Designing a minibinder for ribosomal protein uS15

How does a small protein grip a surface where long, positively charged side chains lie among exposed hydrophobic ones? That is the problem posed by this largely helical site on small ribosomal subunit protein uS15 from Pseudothermotoga lettingae. All structures and binding effects described here are inferred by computation, not observed in experiments.

Target sequence: MNQEEKKKIIEQFRINEKDTGSAEVQVAILTARIRHLTEHLKAHPKDFHSRRGLMKMVGRRRKLLRYLRKSNPESYKSLIEKLNLRG

Starting binder, 80 residues: DEQEIIVAVELILVKVIDEAEYRGDFEFVDKIKNLMKFVWENSGKNFSELKEELKKQLEEIFEEYPEYEEYKEEIEEVLQ

The two are predicted to dock like this:
Amino acid sequence: MNQEEKKKIIEQFRINEKDTGSAEVQVAILTARIRHLTEHLKAHPKDFHSRRGLMKMVGRRRKLLRYLRKSNPESYKSLIEKLNLRG
Amino acid sequence: DEQEIIVAVELILVKVIDEAEYRGDFEFVDKIKNLMKFVWENSGKNFSELKEELKKQLEEIFEEYPEYEEYKEEIEEVLQ
């Protein structure tokens, strides 16, 4: 994922003007990285480093989503809809 | 080849996790995450044994969650 793409995601999902690392922003960045890596792995199935990275990102996103659901259910609901996590 | 099949399974499991998180089926997410870990840890081992154990675990997990049956079928198709 390039810096322009990351910057657009931060602007789209930040919870205020000063937000650079909230759970919402982190989940959005992880979701984009997971999707990008998924497409990469379709073409490069033997890239074992990337496969391990995919597992780590999925785990971290799960942890953040669990936290966000408990701490701010309204933000969680909005985030899930914006990301369209439904495959 | 075997690694292409394994990666295809892993990618379907990511789709399942996304759907389950969207629906709020968080216990199921945890079960699928554990299954994905199992596949990763055993991806370099005997493929026939991995395939049989994976089919067994799929039956056990998806029996409790019939709303995801289409994903189980997609995985089993890849494993043919």
């Amino acid at each position: 994922m390039n810096q322009e793409e990351k910057k657009k995601i931060i602007e789209q999902f930040r919870i205020n003007e000063k937000d650079t690392g909230s759970a919402e922003v982190q989940v959005a960045i992880l979701t984009a990285r997971i999707r990008h890596l998924t497409e990469h792995l379709k073409a490069h199935p033997k890239d074992f480093h990337s496969r391990r990275g995919l597992m780590k990102m999925v785990g971290r996103r799960r942890k953040l989503l669990r936290y966000l659901r408990k701490s701010n259910p309204e933000s969680y609901k909005s985030l899930i809809e914006k990301l369209n996590l439904r495959g | 080849d075997e690694q292409e099949i394994i990666v295809a399974v892993e990618l379907i499991l990511v789709k399942v996790i996304d759907e389950a998180e969207y629906r709020g089926d968080f216990e199921f997410v945890d079960k699928i995450k554990n299954l994905m870990k199992f596949v990763w840890e055993n991806s370099g081992k005997n493929f026939s044994e991995l395939k049989e154990e994976l089919k067994k675990q799929l039956e056990e997990i998806f029996e409790e969650y019939p709303e995801y049956e289409e994903y189980k079928e997609e995985i089993e198709e890849v494993l043919q």

The binder meets the target mainly through its first two helices. Each mutant is made from, and compared with, the parent, meaning the best design so far. Replacements are always in the binder.

Problem 1. Evaluate Glu19Tyr, Glu21Tyr and Tyr22Glu together in helix 1: better binder, worse binder, or equivalent?

Solution. A far worse binder is predicted, and the parent stays. In the parent, Glu21 forms a salt bridge with target Arg61, Tyr22 lies against target Ile80, Glu81 and Arg86, and Glu19 only grazes the target's tail. The mutant cannot be placed reliably. Losing a charge pair and putting an acid near target Glu81 may both hurt, but their effects cannot be separated.

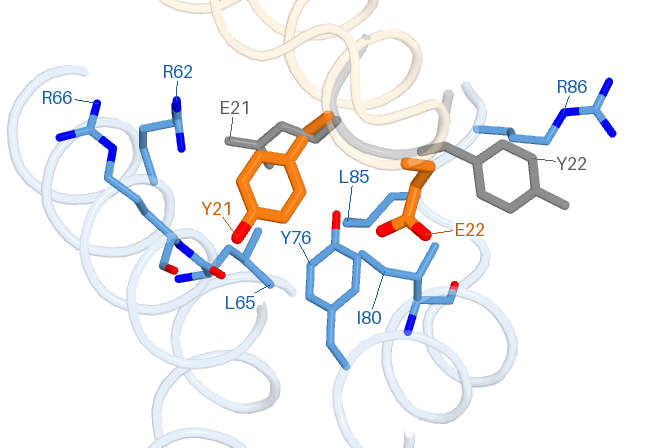
Glu21Tyr and Tyr22Glu laid onto the parent's pose, with old side chains gray, new ones orange, and target residues, including Arg62, Tyr76 and Ile80, blue. Only one of the repeated predictions is pictured each time, with dashes for its possible hydrogen bonds; only those that persist from model to model count as bonds in the text.

Problem 2. If Leu11Phe were made in helix 1, would binding to the target suffer?

Solution. Yes, predicted binding suffers greatly, so leucine is kept. Leu11 rests against target Thr38 and Lys42, whereas the mutant has no dependable docking arrangement. Phenylalanine is also hydrophobic, which suggests that the trouble is its larger, rigid ring.

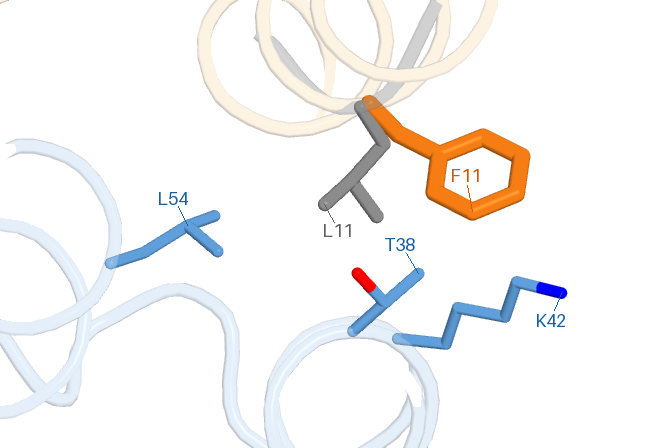
Leu11Phe laid onto the parent's pose beside target Thr38, Lys42 and Leu54.

Problem 3. Suppose Leu11His were present. Would this become a poorer binder?

Solution. Yes, a far poorer one in the prediction, and leucine again stays. Its contacts with target Thr38 and Lys42 give way to an uncertain complex. With both a polar and a nonpolar ring disfavored, the position seems to prefer leucine's aliphatic shape.

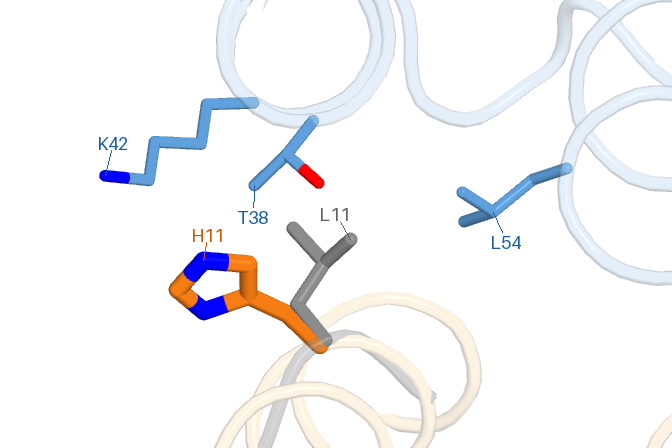
Leu11His laid onto the parent's pose beside target Thr38, Lys42 and Leu54.

Problem 4. Would Glu10Tyr, in helix 1, likely compromise the binder's hold on the target?

Solution. Yes, the modelled hold is severely compromised, and the mutant is dropped. Glu10 makes a salt bridge with target Arg51, which neutral tyrosine cannot reproduce. That loss is a plausible cause, although the mutant's own contacts are uncertain.

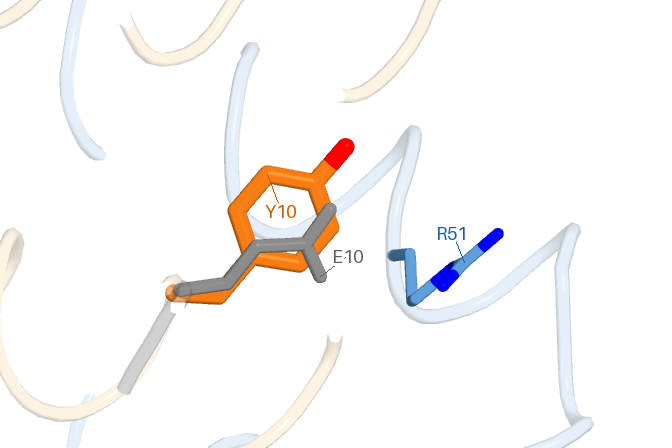
Glu10Tyr shown with target Arg51.

Problem 5. Would a mutant with Glu4Tyr and Glu10Asp in helix 1 and Phe26Gln in helix 2 bind better or worse than the parent?

Solution. It is predicted to bind far worse and is set aside. The parent's Glu4 touches target Pro45, Glu10 pairs with target Arg51, and Phe26 leans on target Arg69 and Tyr76. No trustworthy complex emerges for the mutant. The shorter acid or the lost ring could matter, but no single replacement can be blamed.

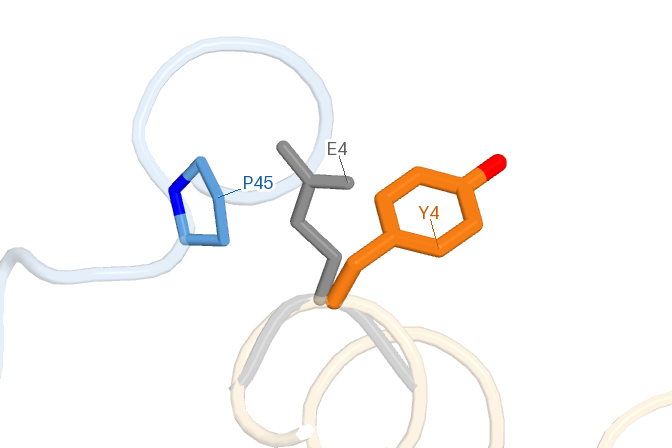
Glu4Tyr laid onto the parent's pose near target Pro45.

Problem 6. Does Asp18Lys, in helix 1, strengthen binding?

Solution. No, computed binding becomes much weaker, so aspartate remains. Asp18 forms a salt bridge with target Arg61 and touches target Leu85. The mutant's placement is unresolved, but reversing the charge probably turns attraction to that arginine into repulsion.

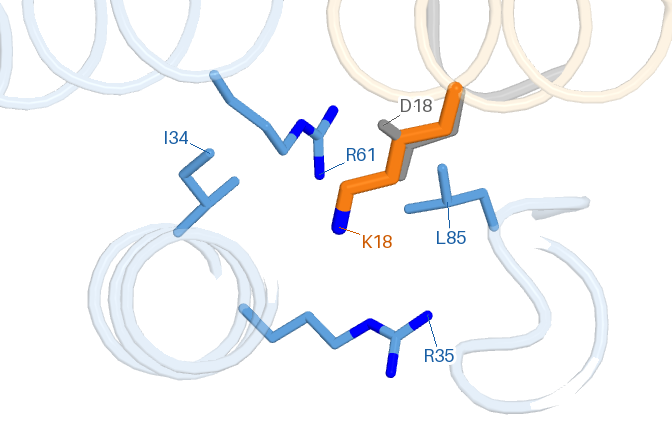
Asp18Lys laid onto the parent's pose among target Ile34, Arg35, Arg61 and Leu85.

Problem 7. Evaluate Tyr22Ile in helix 1: better binder, worse binder, or equivalent?

Solution. A worse binder is expected, and tyrosine is retained. Tyr22 spans target Ile80, Glu81 and Arg86 and hydrogen-bonds to that glutamate. Isoleucine instead contacts only target Asn84. Hydrophobicity alone apparently cannot make up for tyrosine's reach and hydroxyl group.

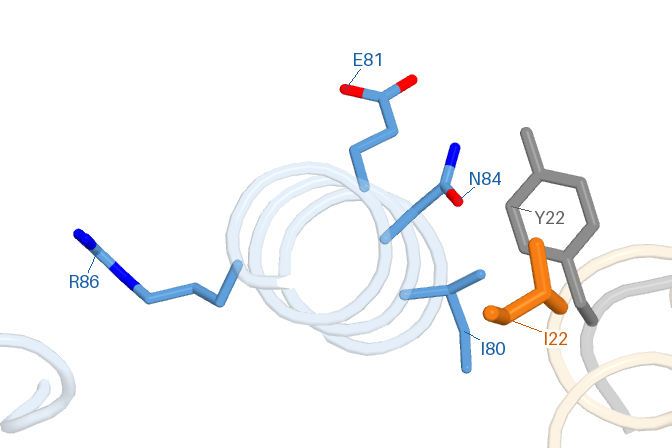
Tyr22Ile shown with target Ile80, Glu81, Asn84 and Arg86.

Problem 8. If Val7Asp were made in helix 1, would binding suffer?

Solution. Yes, modelled binding suffers heavily, and the parent stands. Val7 nestles against target Pro45 and Arg51, while the mutant finds no convincing fit. An acid near arginine can look attractive, but this spot probably needs nonpolar contact, and stripping water from a carboxylate is costly.

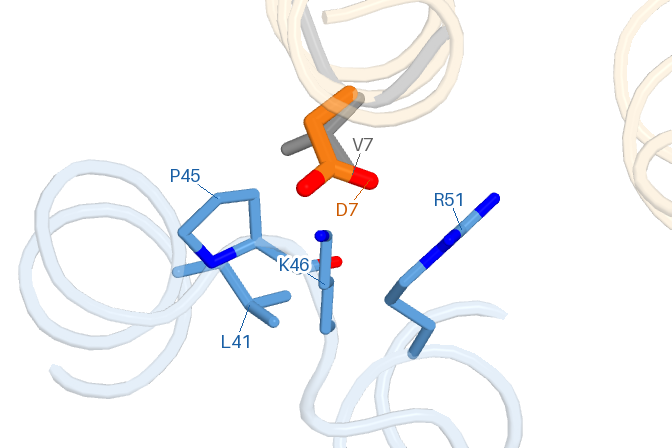
Val7Asp laid onto the parent's pose among target Leu41, Pro45, Lys46 and Arg51.

Problem 9. Suppose Gln3Val, Val7Lys and Leu11Thr were present in helix 1. Would this become a poorer binder?

Solution. Yes, it is predicted to be far poorer, and none is kept. Valine cannot make Gln3's hydrogen bond to target Arg51, lysine brings positive charge toward the same arginine, and threonine offers less nonpolar surface to target Thr38 and Lys42. Any of these might contribute, and there is no reliable mutant complex to inspect.

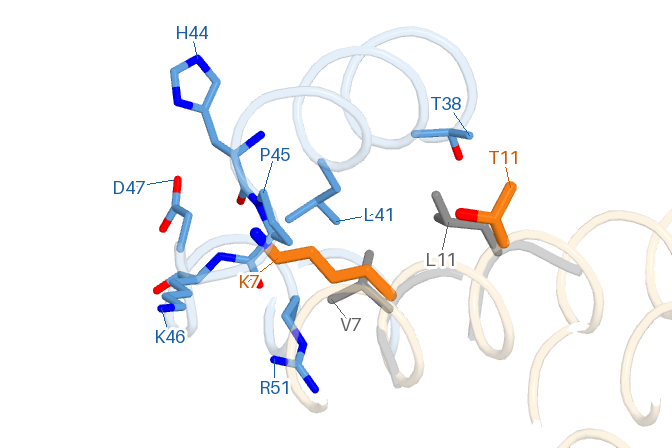
Leu11Thr and Val7Lys laid onto the parent's pose near target Thr38, Leu41, Pro45 and Arg51.

Problem 10. Would Lys15Arg, in helix 1, likely compromise the binder's hold?

Solution. Unlikely; the hold is predicted to tighten, and this mutant becomes the parent. Both side chains are positive and neither makes a steady contact with the target at this stage, so the contacts do not explain the gain.

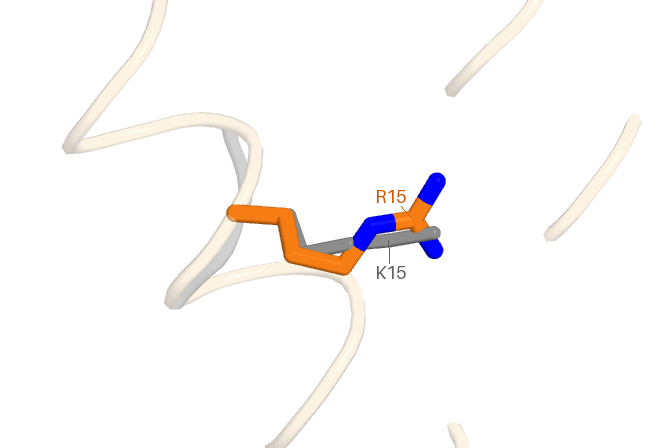
Lys15Arg, with no target residue close enough to be drawn.

Problem 11. Would a mutant with Trp40Tyr in helix 2 bind the target better or worse than the parent?

Solution. It is predicted to bind better, and Tyr40 is carried forward. The smaller ring meets the same target residues as tryptophan: Arg51, Arg52 and Met55. Elsewhere, binder Ile17 gains contact with target Val58, while binder Glu21 loses its hydrogen bond to target Tyr76 and its contact with target Leu85. Tyrosine may let the helices settle a little differently.

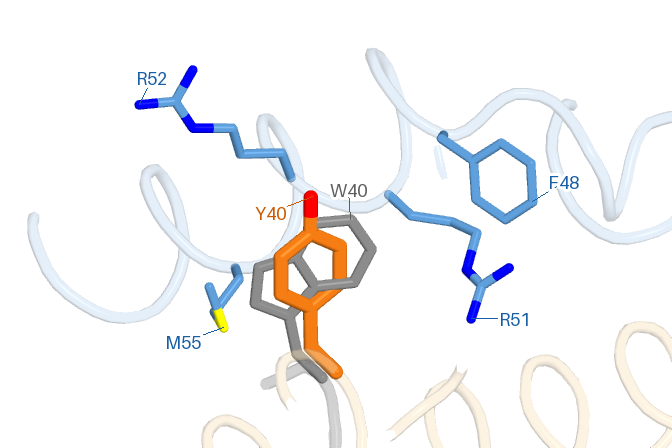
Trp40Tyr shown with target Phe48, Arg51, Arg52 and Met55.

Problem 12. Does Val14Met, in helix 1, strengthen binding?

Solution. No, predicted binding weakens sharply, so valine stays. Val14 sits against target Leu54, and the mutant has no well-defined position on the target. The longer methionine may crowd a place where the helices approach closely.

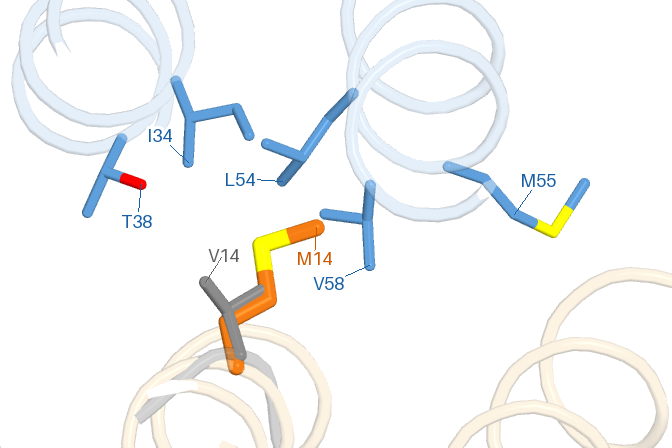
Val14Met laid onto the parent's pose near target Ile34, Thr38, Leu54 and Val58.

Problem 13. Evaluate Phe26Trp in helix 2: better binder, worse binder, or equivalent?

Solution. It is computed to be a worse binder and is not adopted. Both rings touch target Arg69 and Tyr76, but tryptophan trades target Arg62 for Leu65 and Arg66, and binder Glu21 gains a salt bridge with target Arg61. These contacts do not explain the decline, a reminder that new contacts need not mean a better fit.

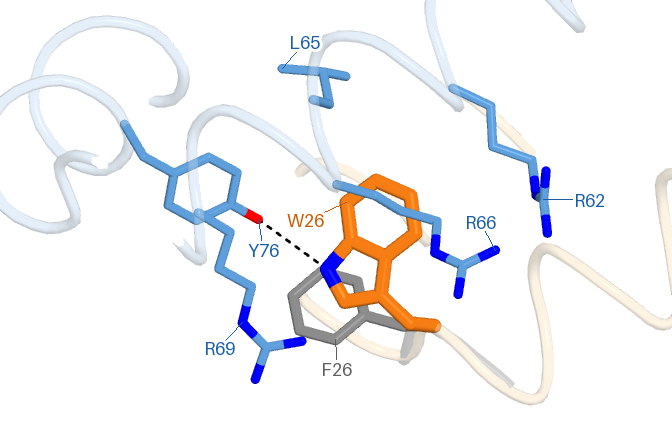
Phe26Trp shown with target Arg62, Leu65, Arg66, Arg69 and Tyr76.

Problem 14. If Asp18Leu and Glu21Ile in helix 1 and Asp30Pro in helix 2 were made, would binding suffer?

Solution. Yes, a large loss is predicted, and the acids remain. In this parent, Asp18 pairs with target Arg61, Glu21 with target Arg62, and Asp30 with target Arg62 and Arg66. The mutant lacks these charges and cannot be positioned with confidence. Proline may also distort the helix, though the individual costs are unknown.

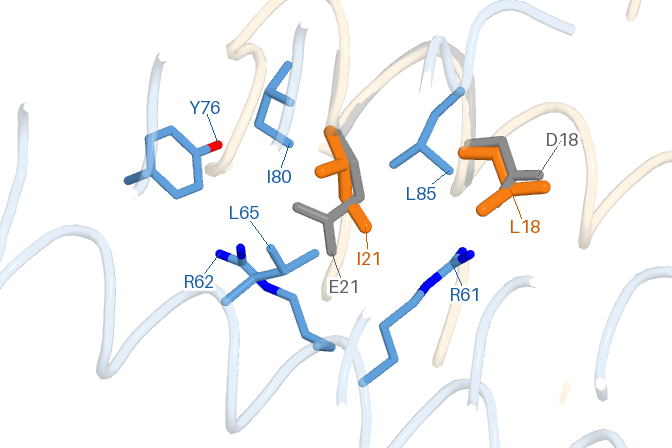
Glu21Ile and Asp18Leu laid onto the parent's pose near target Arg61, Arg62, Leu65 and Leu85.

Problem 15. Suppose Phe26Trp, Asp30Gln and Tyr40Gln were present in helix 2. Would this become a poorer binder?

Solution. Yes, a much poorer one is expected, leaving the parent unchanged. No credible complex is obtained. Phe26Trp alone is less damaging, so the further loss plausibly comes from removing Asp30's salt bridges to target Arg62 and Arg66, Tyr40's ring against target Arg51, Arg52 and Met55, or both.

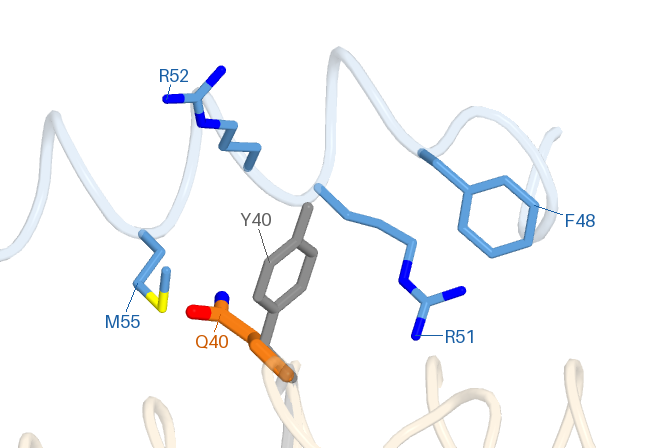
Tyr40Gln laid onto the parent's pose beside target Phe48, Arg51, Arg52 and Met55.

Problem 16. Would Lys37Glu, in helix 2, likely compromise the binder's hold?

Solution. Unlikely; the modelled hold tightens, making this the new parent. Lys37 lies against target Met55, which glutamate only brushes. The added contacts are elsewhere: binder Glu19 forms a salt bridge with target Arg86, binder Tyr22 reaches target Leu85, and binder Tyr40 hydrogen-bonds to the backbone of target Phe48. A more negative binder may suit this arginine-rich surface even without a direct charge pair at position 37.

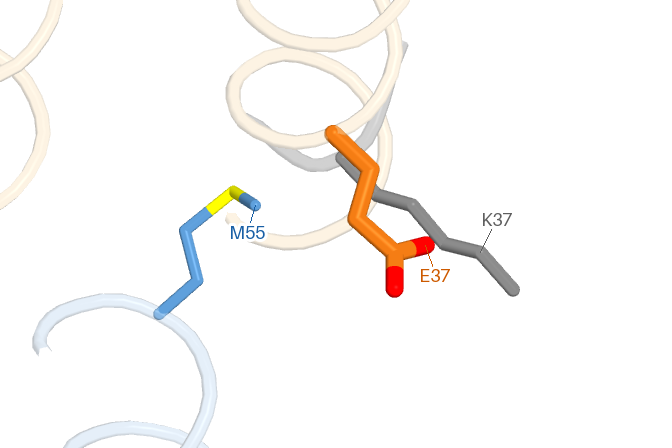
Lys37Glu shown with target Met55.

Problem 17. Would a mutant with Lys33Gln and Met36Phe in helix 2 and Gly44Leu in the following loop bind better or worse than the parent?

Solution. It is predicted to bind better, and all three are kept. Lys33 only skims target Gly59, whereas Gln33 rests on target Arg62. Phe36 keeps methionine's contacts with target Leu54 and Met55 and adds Val58. Leu44 reaches target Phe48, where glycine has no steady contact. Broader hydrophobic coverage and less positive charge may both help, but no replacement can claim the gain alone.

Binder Val14 also gains contact with target Val58. The apparent costs are that binder Arg23 approaches the like charge of target Arg86, binder Glu21 and Phe26 let go of target Arg62, and binder Tyr40 loses its hydrogen bond to the target backbone.

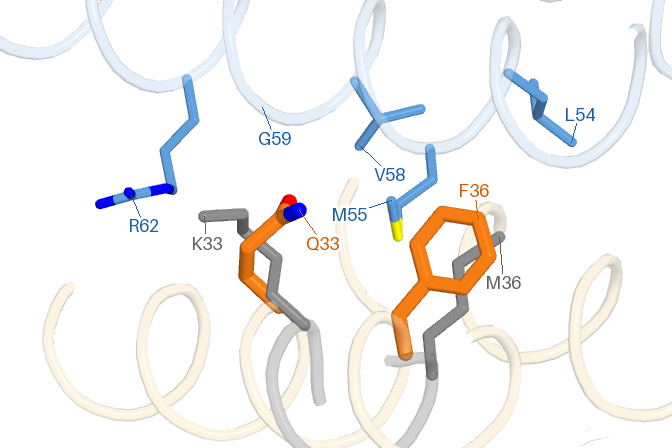
Met36Phe and Lys33Gln shown with target Leu54, Met55, Val58, Gly59 and Arg62.

Problem 18. Does Ser43Thr, in the loop after helix 2, strengthen binding?

Solution. No, predicted binding stays about the same, and the parent keeps serine. Ser43 makes only glancing contact with target Phe48 and Arg51. Threonine sits against the former and hydrogen-bonds to the latter, but these contacts bring no clear benefit, perhaps because the bond merely replaces one to water.

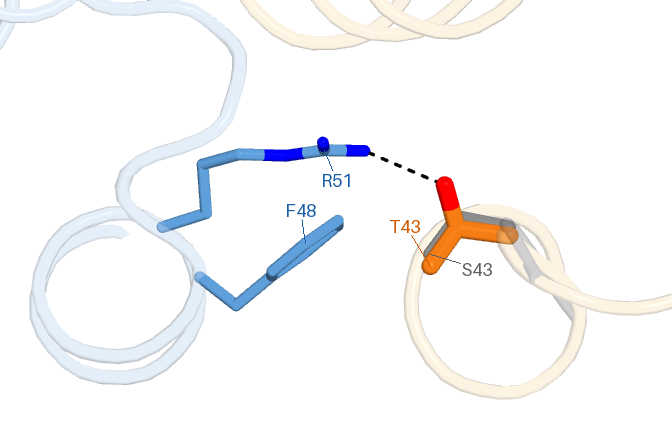
Ser43Thr shown with target Phe48 and Arg51.

The best design overall is the mutant from Problem 17, carrying Lys15Arg, Lys33Gln, Met36Phe, Lys37Glu, Trp40Tyr and Gly44Leu. It is predicted to bind far better than the starting design, with a confidently modelled interface.

Final sequence: DEQEIIVAVELILVRVIDEAEYRGDFEFVDKIQNLFEFVYENSLKNFSELKEELKKQLEEIFEEYPEYEEYKEEIEEVLQ

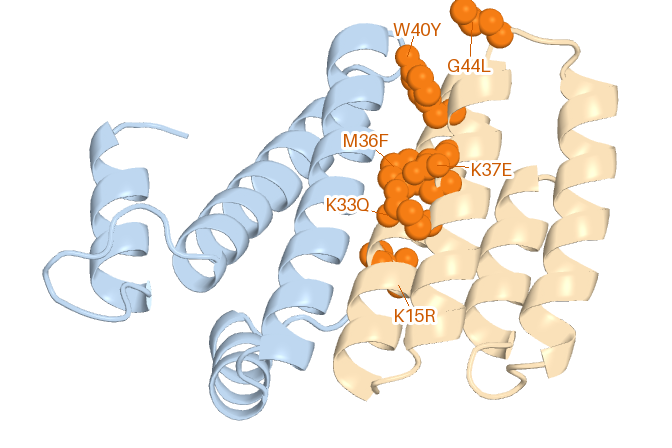
The whole final complex, with the target pale blue, the binder pale orange, and side chains that differ from the start as orange spheres.

The predictions favor a binder that answers this target's arginines with acids and its nonpolar patches with side chains of matching size. In the final model, binder Glu10, Asp18, Glu19, Glu21 and Asp30 pair with target Arg51, Arg61, Arg86, Arg69 and Arg62, respectively. Single replacements support the acids at binder positions 10 and 18, and glutamate over lysine at 37; the other acids in these pairs are tested only in groups. Arginine is preferred to lysine at 15, for unclear reasons.

Along binder helix 1, the predictions favor aliphatic Val7, Leu11 and Val14, with Tyr22 reaching toward target Ile80 and Glu81. On helix 2 they favor Phe26 and Tyr40 over tryptophan, and they support Gln33, Phe36 and the loop's Leu44 as a set. They argue against charge at position 7, rings at 11, a longer side chain at 14, giving up the tyrosine at 22, and removing or reversing the negative charges that face the target's arginines.